Mutating a nanobody against the methyltransferase RsmD

The target was 16S rRNA (guanine(966)-N(2))-methyltransferase RsmD from a Planctomycetota bacterium.

Target sequence: MPARARRSARKSSPPGAGGGRDFVEVDTPPRIIGGRLRGRRLAYSGRRDTRPMKHRVREAIFNLVGPAIVGQQAIDLFAGTGALGLEALSRGAARATFLERHFPTADVIRENLATLDVAEQAEVVPANAFLWTRTIPLEKSPAWVAFCSPPYDFYLERADEMRQLIERIMAAAPPESTLVVEADGRFDSSSLPSASTWDVRQYPPAVVAVWRSESQA

Starting nanobody, numbered sequentially along the chain: QVQLQESGGGLVQAGGSLRLSCAASERTPIVVGTGWFRQAPGREREFLAQIDWEGIERYYAESVKDRTTISRDNAKNTVYLEMNNLNADDTGIYFCAAVVLTTGGGPKIIEYWGQGTQVTVSS

Computed backbone of the complex, before any changes:
């Protein structure tokens, strides 16, 4: 697996690196917000479908998750640049798993892990979350904090698949686990499984919903 | 254990074409995705193209997008890379990488790399 296959943004933001119809102009590179890696810059692929989550939304997510991340496994189900999983590591997650099916985007995650010196705490899985959650036995894992932050259109264009994904994760959650769903204003939070058990907050243009499995007795 | 075998390399004239194959050594339950990379002498490995099993989606590096096609034959468990209008800058070792869901010893998703096949473009 190439650790440094990407030619984009950081070393030489060449117009041709991953450029084309999916290329997004560089505004402000994402940064780690809190924890031991606070302020560190993250590389990204420049692809349209991997745009970094806004700083404000990431901050809100981790405020809602709170100290539950410390010592737990983080799972970034639609990792993109990996900002959520990397933030989790900075804030004390013991390990992070990053799901990203696009090989060059997964390589950007690996680059960030190496640059931040956290690669030994991480696994990058170049597969999509729909397959991964059907096949990997999440119920046999230690408690986790999982982030479900797909492209917003998935909640409309692939609504049934998203609902089934969320249901599978909730059904497989060990005690003390957390699931975070991030969507936009088009999302109908009443469609969430067991909707009344979710803590739903508005951070326009985003909507963040947090669910926690039952605590051990 | 899955082994990947690249084939179809060799000497090609400038302006010509290549067609590389990436075949898995044994039947696997699911090949989740397959990508092609290359490495020119003294350079870092470069992504070329990828095909995603579940979406039947194809991704291409912009530098080669206009002259490259990735495809697959699920019955043969083989992925193909075709590239046209070759030039000297296309010389290098071409690697395939595949992501495989295995079920032996419990389900895992594992990335495998082939050994590579040399492509040399002559003038």
């Amino acid at each position: 697996m190439p650790a440094r296959a990407r030619r984009s943004a950081r070393k030489s933001s060449p117009p041709g690196a991953g450029g084309g119809r999916d290329f997004v102009e560089v505004d402000t590179p994402p940064r780690i917000i809190g924890g031991r890696l606070r302020g560190r810059r993250l590389a990204y692929s420049g692809r349209r479908d991997t745009r970094p989550m806004k700083h404000r939304v990431r901050e809100a997510i981790f405020n809602l998750v709170g100290p539950a991340i410390v010592g737990q496994q983080a799972i970034d189900l639609f990792a993109g640049t990996g900002a959520l999983g990397l933030e989790a590591l900075s804030r004390g997650a013991a390990r992070a798993t990053f799901l990203e099916r696009h090989f060059p985007t997964a390589d950007v995650i690996r680059e960030n892990l190496a640059t931040l010196d956290v690669a030994e705490q991480a696994e990058v899985v170049p597969a999509n979350a729909f397959l991964w959650t059907r096949t990997i036995p999440l119920e046999k894992s230690p408690a986790w904090v999982a982030f479900c932050s797909p492209p917003y259109d998935f909640y409309l264009e692939r609504a049934d698949e998203m609902r089934q994904l969320i249901e599978r994760i909730m059904a497989a959650a060990p005690p003390e686990s957390t699931l975070v769903v991030e969507a936009d204003g088009r999302f109908d939070s009443s469609s969430l499984p067991s909707a009344s058990t979710w803590d739903v907050r508005q951070y326009p243009p985003a909507v963040v919903a947090v669910w926690r499995s039952e605590s051990q007795a | 254990q899955v082994q990947l075998q690249e084939s179809g390399g060799g000497l090609v004239q400038a302006g010509g074409s290549l067609r590389l194959s990436c075949a898995a050594s044994e039947r696997t339950p699911i090949v989740v995705g397959t990508g092609w990379f290359r490495q020119a002498p003294g350079r870092e490995r470069e992504f070329l193209a990828q095909i995603d099993w579940e979406g039947i989606e194809r991704y291409y590096a912009e530098s080669v997008k206009d002259r490259t096609t990735i495809s697959r034959d699920n019955a043969k468990n083989t992925v193909y890379l075709e590239m046209n209008n070759l030039n000297a800058d296309d010389t290098g070792i071409y690697f395939c990488a595949a992501v495989v869901l295995t079920t032996g010893g419990g389900p895992k998703i594992i990335e495998y790399w082939g050994q590579g096949t040399q492509v040399t473009v002559s003038s």

Every structure and outcome here was computed rather than measured.

The first candidate carried Y59Q in CDR2, replacing a tyrosine that rested against target H102. Predicted affinity decreased sharply. The nanobody could not be placed reliably on the target, so there were no new contacts to explain why glutamine fared so poorly.

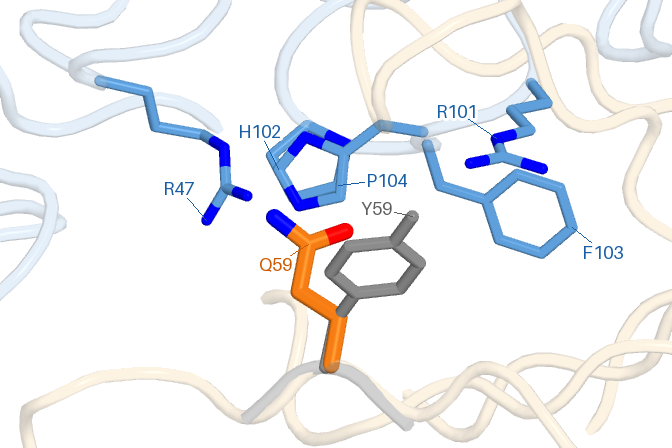
Y59Q near target R47, R101, H102, F103 and P104, with the old side chain in gray, the new one in orange and target residues in blue. Here and below, any dashes link polar atoms that lie close in one sampled model; only those that persist from model to model count as bonds in the text.

G35N added an amide side chain in CDR1, where glycine had only grazed target F103. This candidate was predicted to bind far worse, and no dependable pose emerged. Glycine may have left room that the target's ring needed.

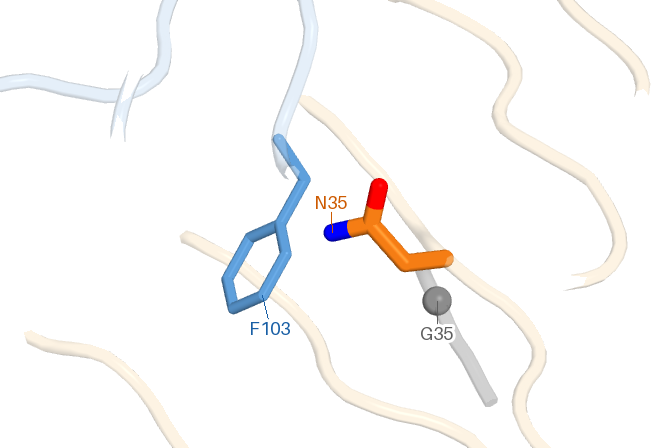
G35N beside target F103.

E54Q neutralized a CDR2 glutamate that hydrogen-bonded to target N128 and lay against target L131. The modelled interaction got much weaker, leaving the binding geometry uncertain. Glutamine is nearly the same size as glutamate, which suggests that the carboxylate mattered.

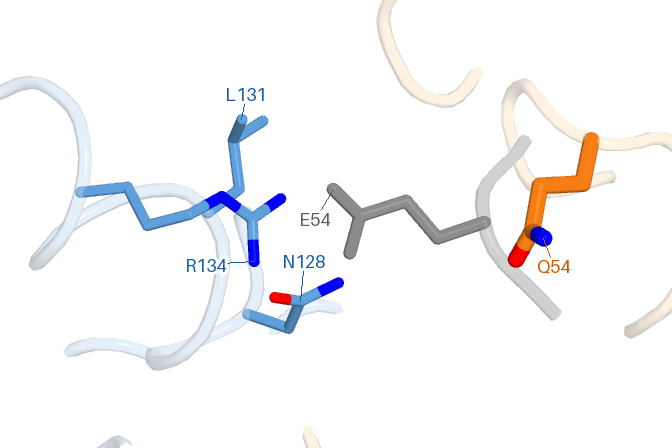
E54Q with target N128, L131 and R134.

Q50M altered a CDR2 glutamine that hydrogen-bonded to the target backbone at R101 and F103 while pressing against H102 and F103. A large decrease in predicted affinity followed, with no trustworthy model of the complex. Methionine has similar reach but no amide, so the backbone bonds were probably lost.

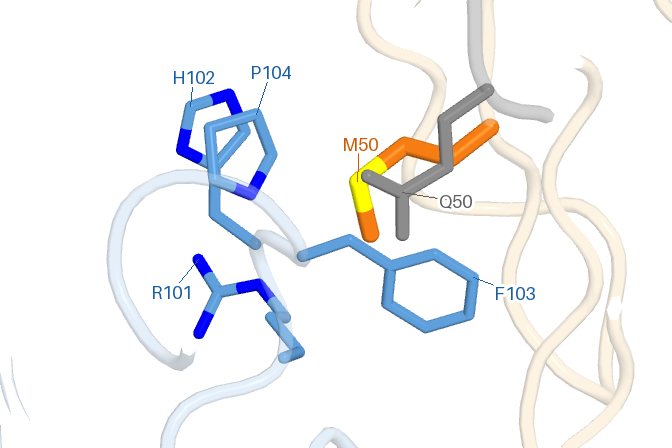
Q50M among target R101, H102, F103 and P104.

G35M put a flexible, hydrophobic side chain in place of the glycine at the edge of target F103. The candidate was predicted to bind worse. Methionine did pack against F103, but the nanobody shifted. Its P107 gained target I136, while its F47, Q50 and I109 lost their packing against target F103, H102 and A127, respectively. The new contacts apparently did not repay the disturbance.

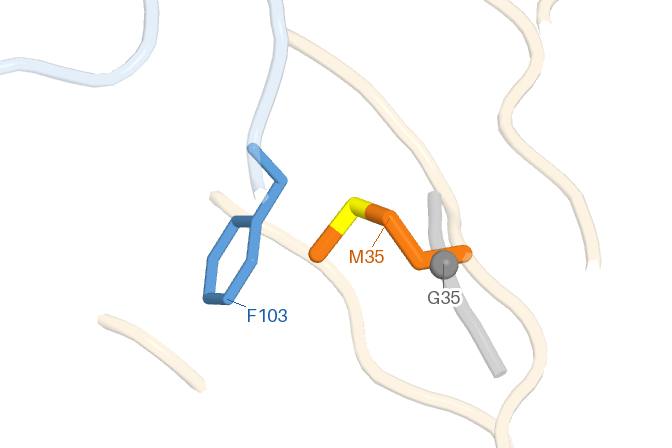
G35M next to target F103.

G35F tried an aromatic ring at the same glycine, again starting from its faint contact with target F103. Predicted affinity decreased greatly. The ring met target F103 and P126, and in the shifted pose nanobody L101 and P107 reached target I136. However, nanobody Q50, V99 and I109 came away from target H102, F103 and A127, respectively. Polar, flexible and aromatic replacements had all scored below glycine, consistent with there being little room for a side chain.

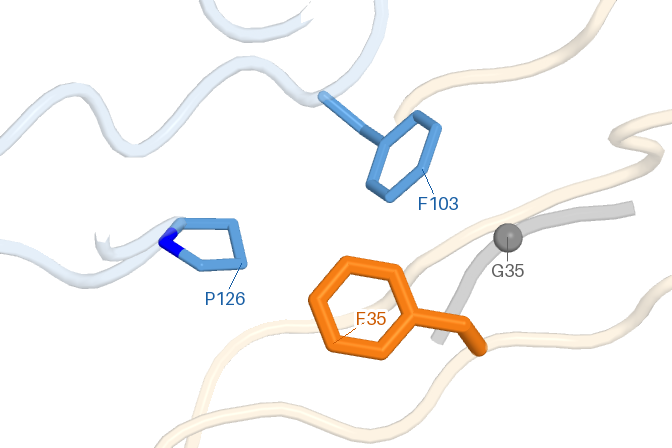
G35F with target F103 and P126.

E54R reversed the charge of the glutamate that contacted target N128 and L131. The modelled interaction became far weaker, and the pose was unresolved. Together with E54Q, this hinted at a preference for negative charge here in the starting nanobody, which remained the baseline.

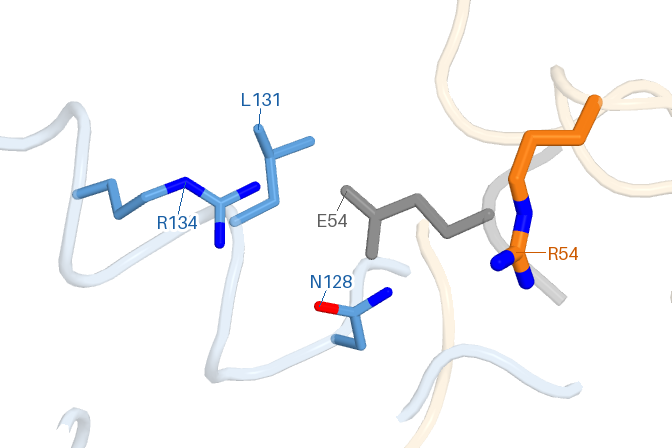
E54R near target N128, L131 and R134.

G33N replaced another CDR1 glycine that only brushed target F103. Predicted affinity increased, and this candidate became the baseline. N33 hydrogen-bonded to the target backbone at R101 and P126 and packed against F103. As the pose adjusted, nanobody E57 gained packing against target R101 and nanobody I109 reached target I136, although nanobody V32 left target A127. A short amide can both donate and accept hydrogen bonds, and here it may have helped by bridging two stretches of target backbone.

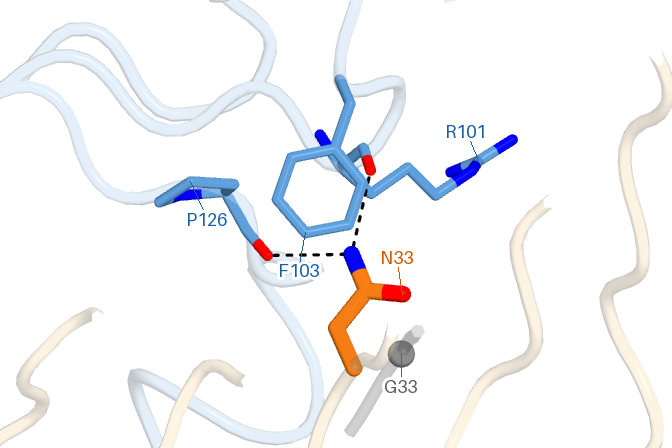
G33N among target R101, F103 and P126.

On that baseline, E57R changed a CDR2 glutamate that lay along target R101 and formed salt bridges with target R101 and R158. The candidate was predicted to bind much worse and had no reliable pose. Placing a positive charge beside two arginines likely turned attraction into repulsion.

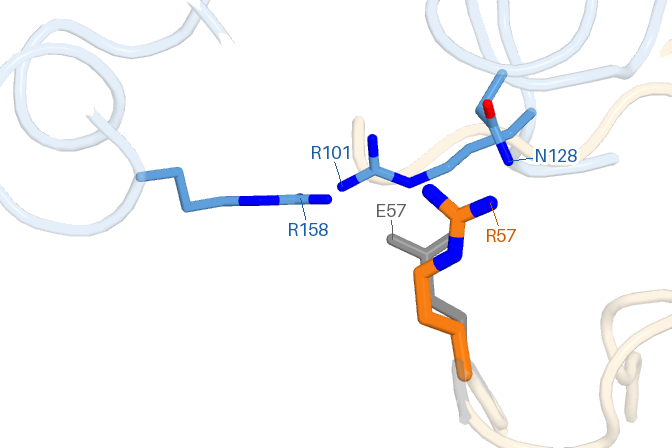
E57R with target R101, N128 and R158.

Y59S shortened the tyrosine that now hydrogen-bonded to target R101 as well as resting on target H102. Predicted affinity was essentially unchanged, so the baseline kept tyrosine. The pose moved, and serine made only glancing contact with either residue. The ring therefore seemed dispensable in this setting. The contacts did not explain the contrast with Y59Q, which had been tried without G33N.

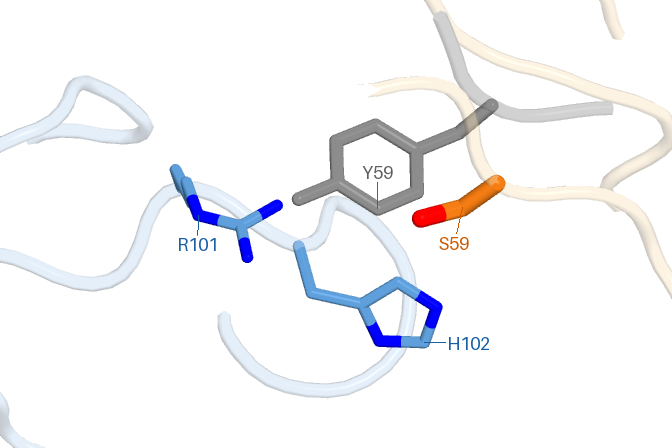
Y59S beside target R101 and H102.

In CDR3, E111F replaced a glutamate that formed a salt bridge with target R110. The modelled interaction got weaker. Phenylalanine settled against target F103 and P126 instead, but that nonpolar contact was apparently worth less than the charge pair it displaced.

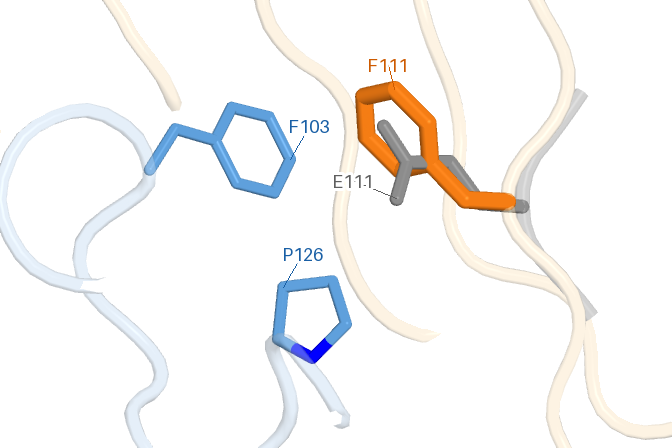
E111F near target F103 and P126.

N33S trimmed the asparagine that bridged the target backbone at R101 and P126 and touched F103. This candidate was predicted to bind about as well as the baseline, which retained N33. Serine kept the F103 contact without the hydrogen bonds, while nanobody Q50 and I109 lost their packing against target H102 and I136, respectively. The benefit of G33N may thus have owed more to a small side chain meeting F103 than to the backbone bridge.

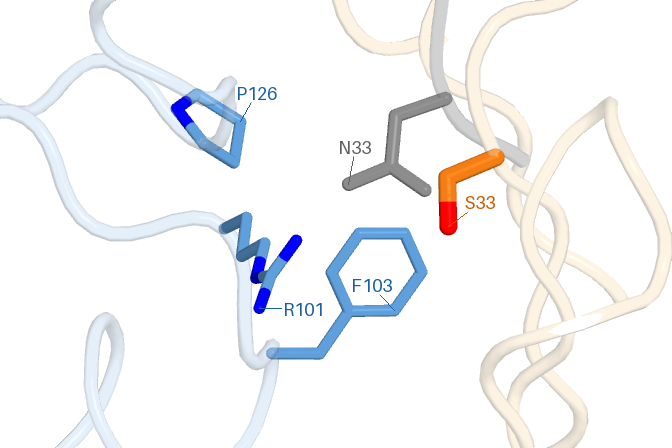
N33S with target R101, F103 and P126.

T103L changed a threonine in the nanobody's CDR3 that had no consistent contact with the target. The modelled interaction held steady, and the mutation was not kept. Leucine found no lasting partner either, and nanobody I109 slipped off target I136. Extra hydrophobic surface presumably offered little with nothing to bury it against.

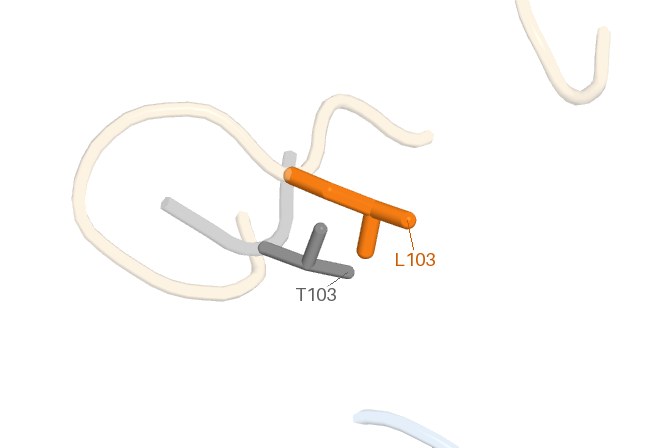
T103L, with no target residue close enough to be drawn.

I109F enlarged a CDR3 isoleucine that sat against target V125, W132 and I136. The modelled interaction got stronger, and the mutation joined G33N in the baseline. With a shift in pose, phenylalanine kept those partners and added target A127, L131 and T135. Its broad ring probably covered this largely hydrophobic patch more fully than isoleucine could.

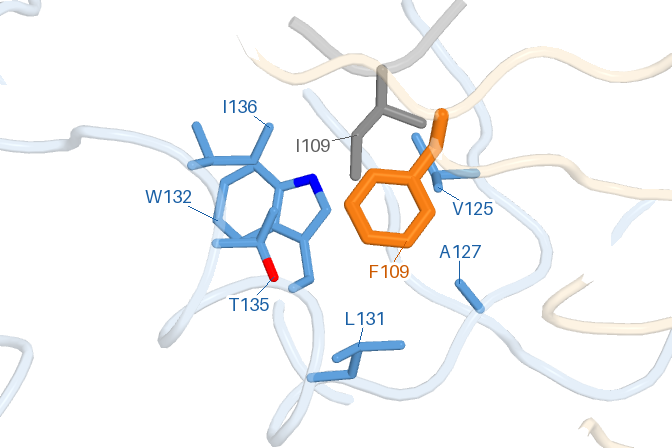
I109F among target V125, A127, L131, W132, T135 and I136.

Q50I placed a branched, nonpolar residue where glutamine still bonded to the target backbone at R101 and F103 and leaned on H102 and F103. Predicted affinity decreased steeply, and no convincing pose was found. As with methionine, the likely cause was the loss of an amide able to satisfy the target's backbone groups.

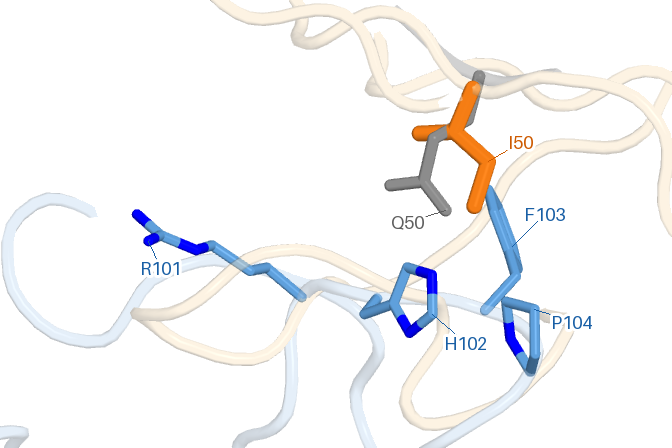
Q50I near target R101, H102, F103 and P104.

T103R introduced a positive charge at the CDR3 threonine that lacked a steady target partner. There was no appreciable change in predicted affinity, and the baseline stood. Arginine also made no persistent contact, suggesting that this position lay outside the working interface.

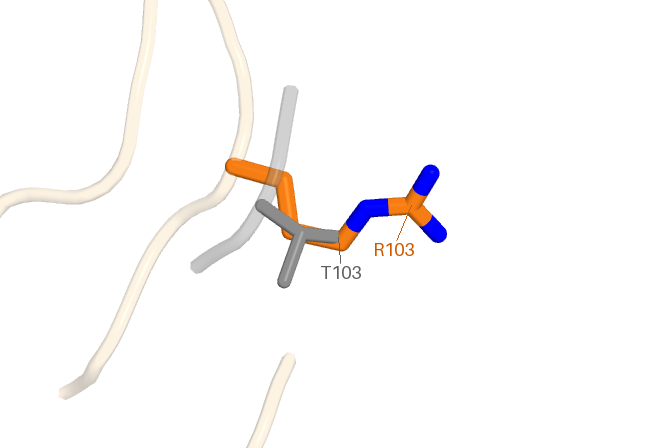
T103R, with no target residue within drawing distance.

The best design overall combined G33N and I109F. It was predicted to bind far better than the starting nanobody, and its interface was modelled with confidence.

Final nanobody: QVQLQESGGGLVQAGGSLRLSCAASERTPIVVNTGWFRQAPGREREFLAQIDWEGIERYYAESVKDRTTISRDNAKNTVYLEMNNLNADDTGIYFCAAVVLTTGGGPKFIEYWGQGTQVTVSS

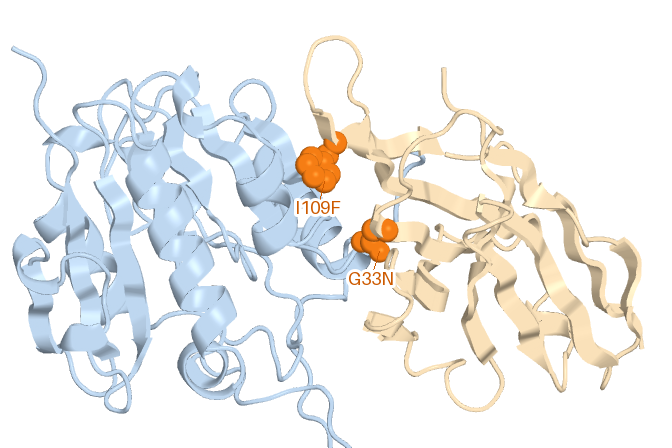
The whole final complex, with the target in pale blue, the nanobody in pale orange and its N33 and F109 side chains as orange spheres.

The predictions favored a binder that surrounded target F103 without crowding it. Nanobody F37, F47 and V99 supplied hydrophobic packing, Q50 supplied an amide for the target backbone, and position 33 did best with a small polar residue, asparagine or serine. On the target patch around L131, W132 and I136, they favored an aromatic ring at nanobody position 109, flanked by V32, L101 and P107.

They also favored glutamates at nanobody positions 57 and 111, opposite target R101 and R110. Glutamate was preferred at position 54 in the starting nanobody, although it was not among the final contacts. Nanobody position 103 tolerated both replacements, and position 59 accepted serine in one setting but not glutamine in another. By these predictions, the changes to avoid were adding a side chain at G35, making Q50 hydrophobic, and removing or reversing the charge of E54, E57 or E111.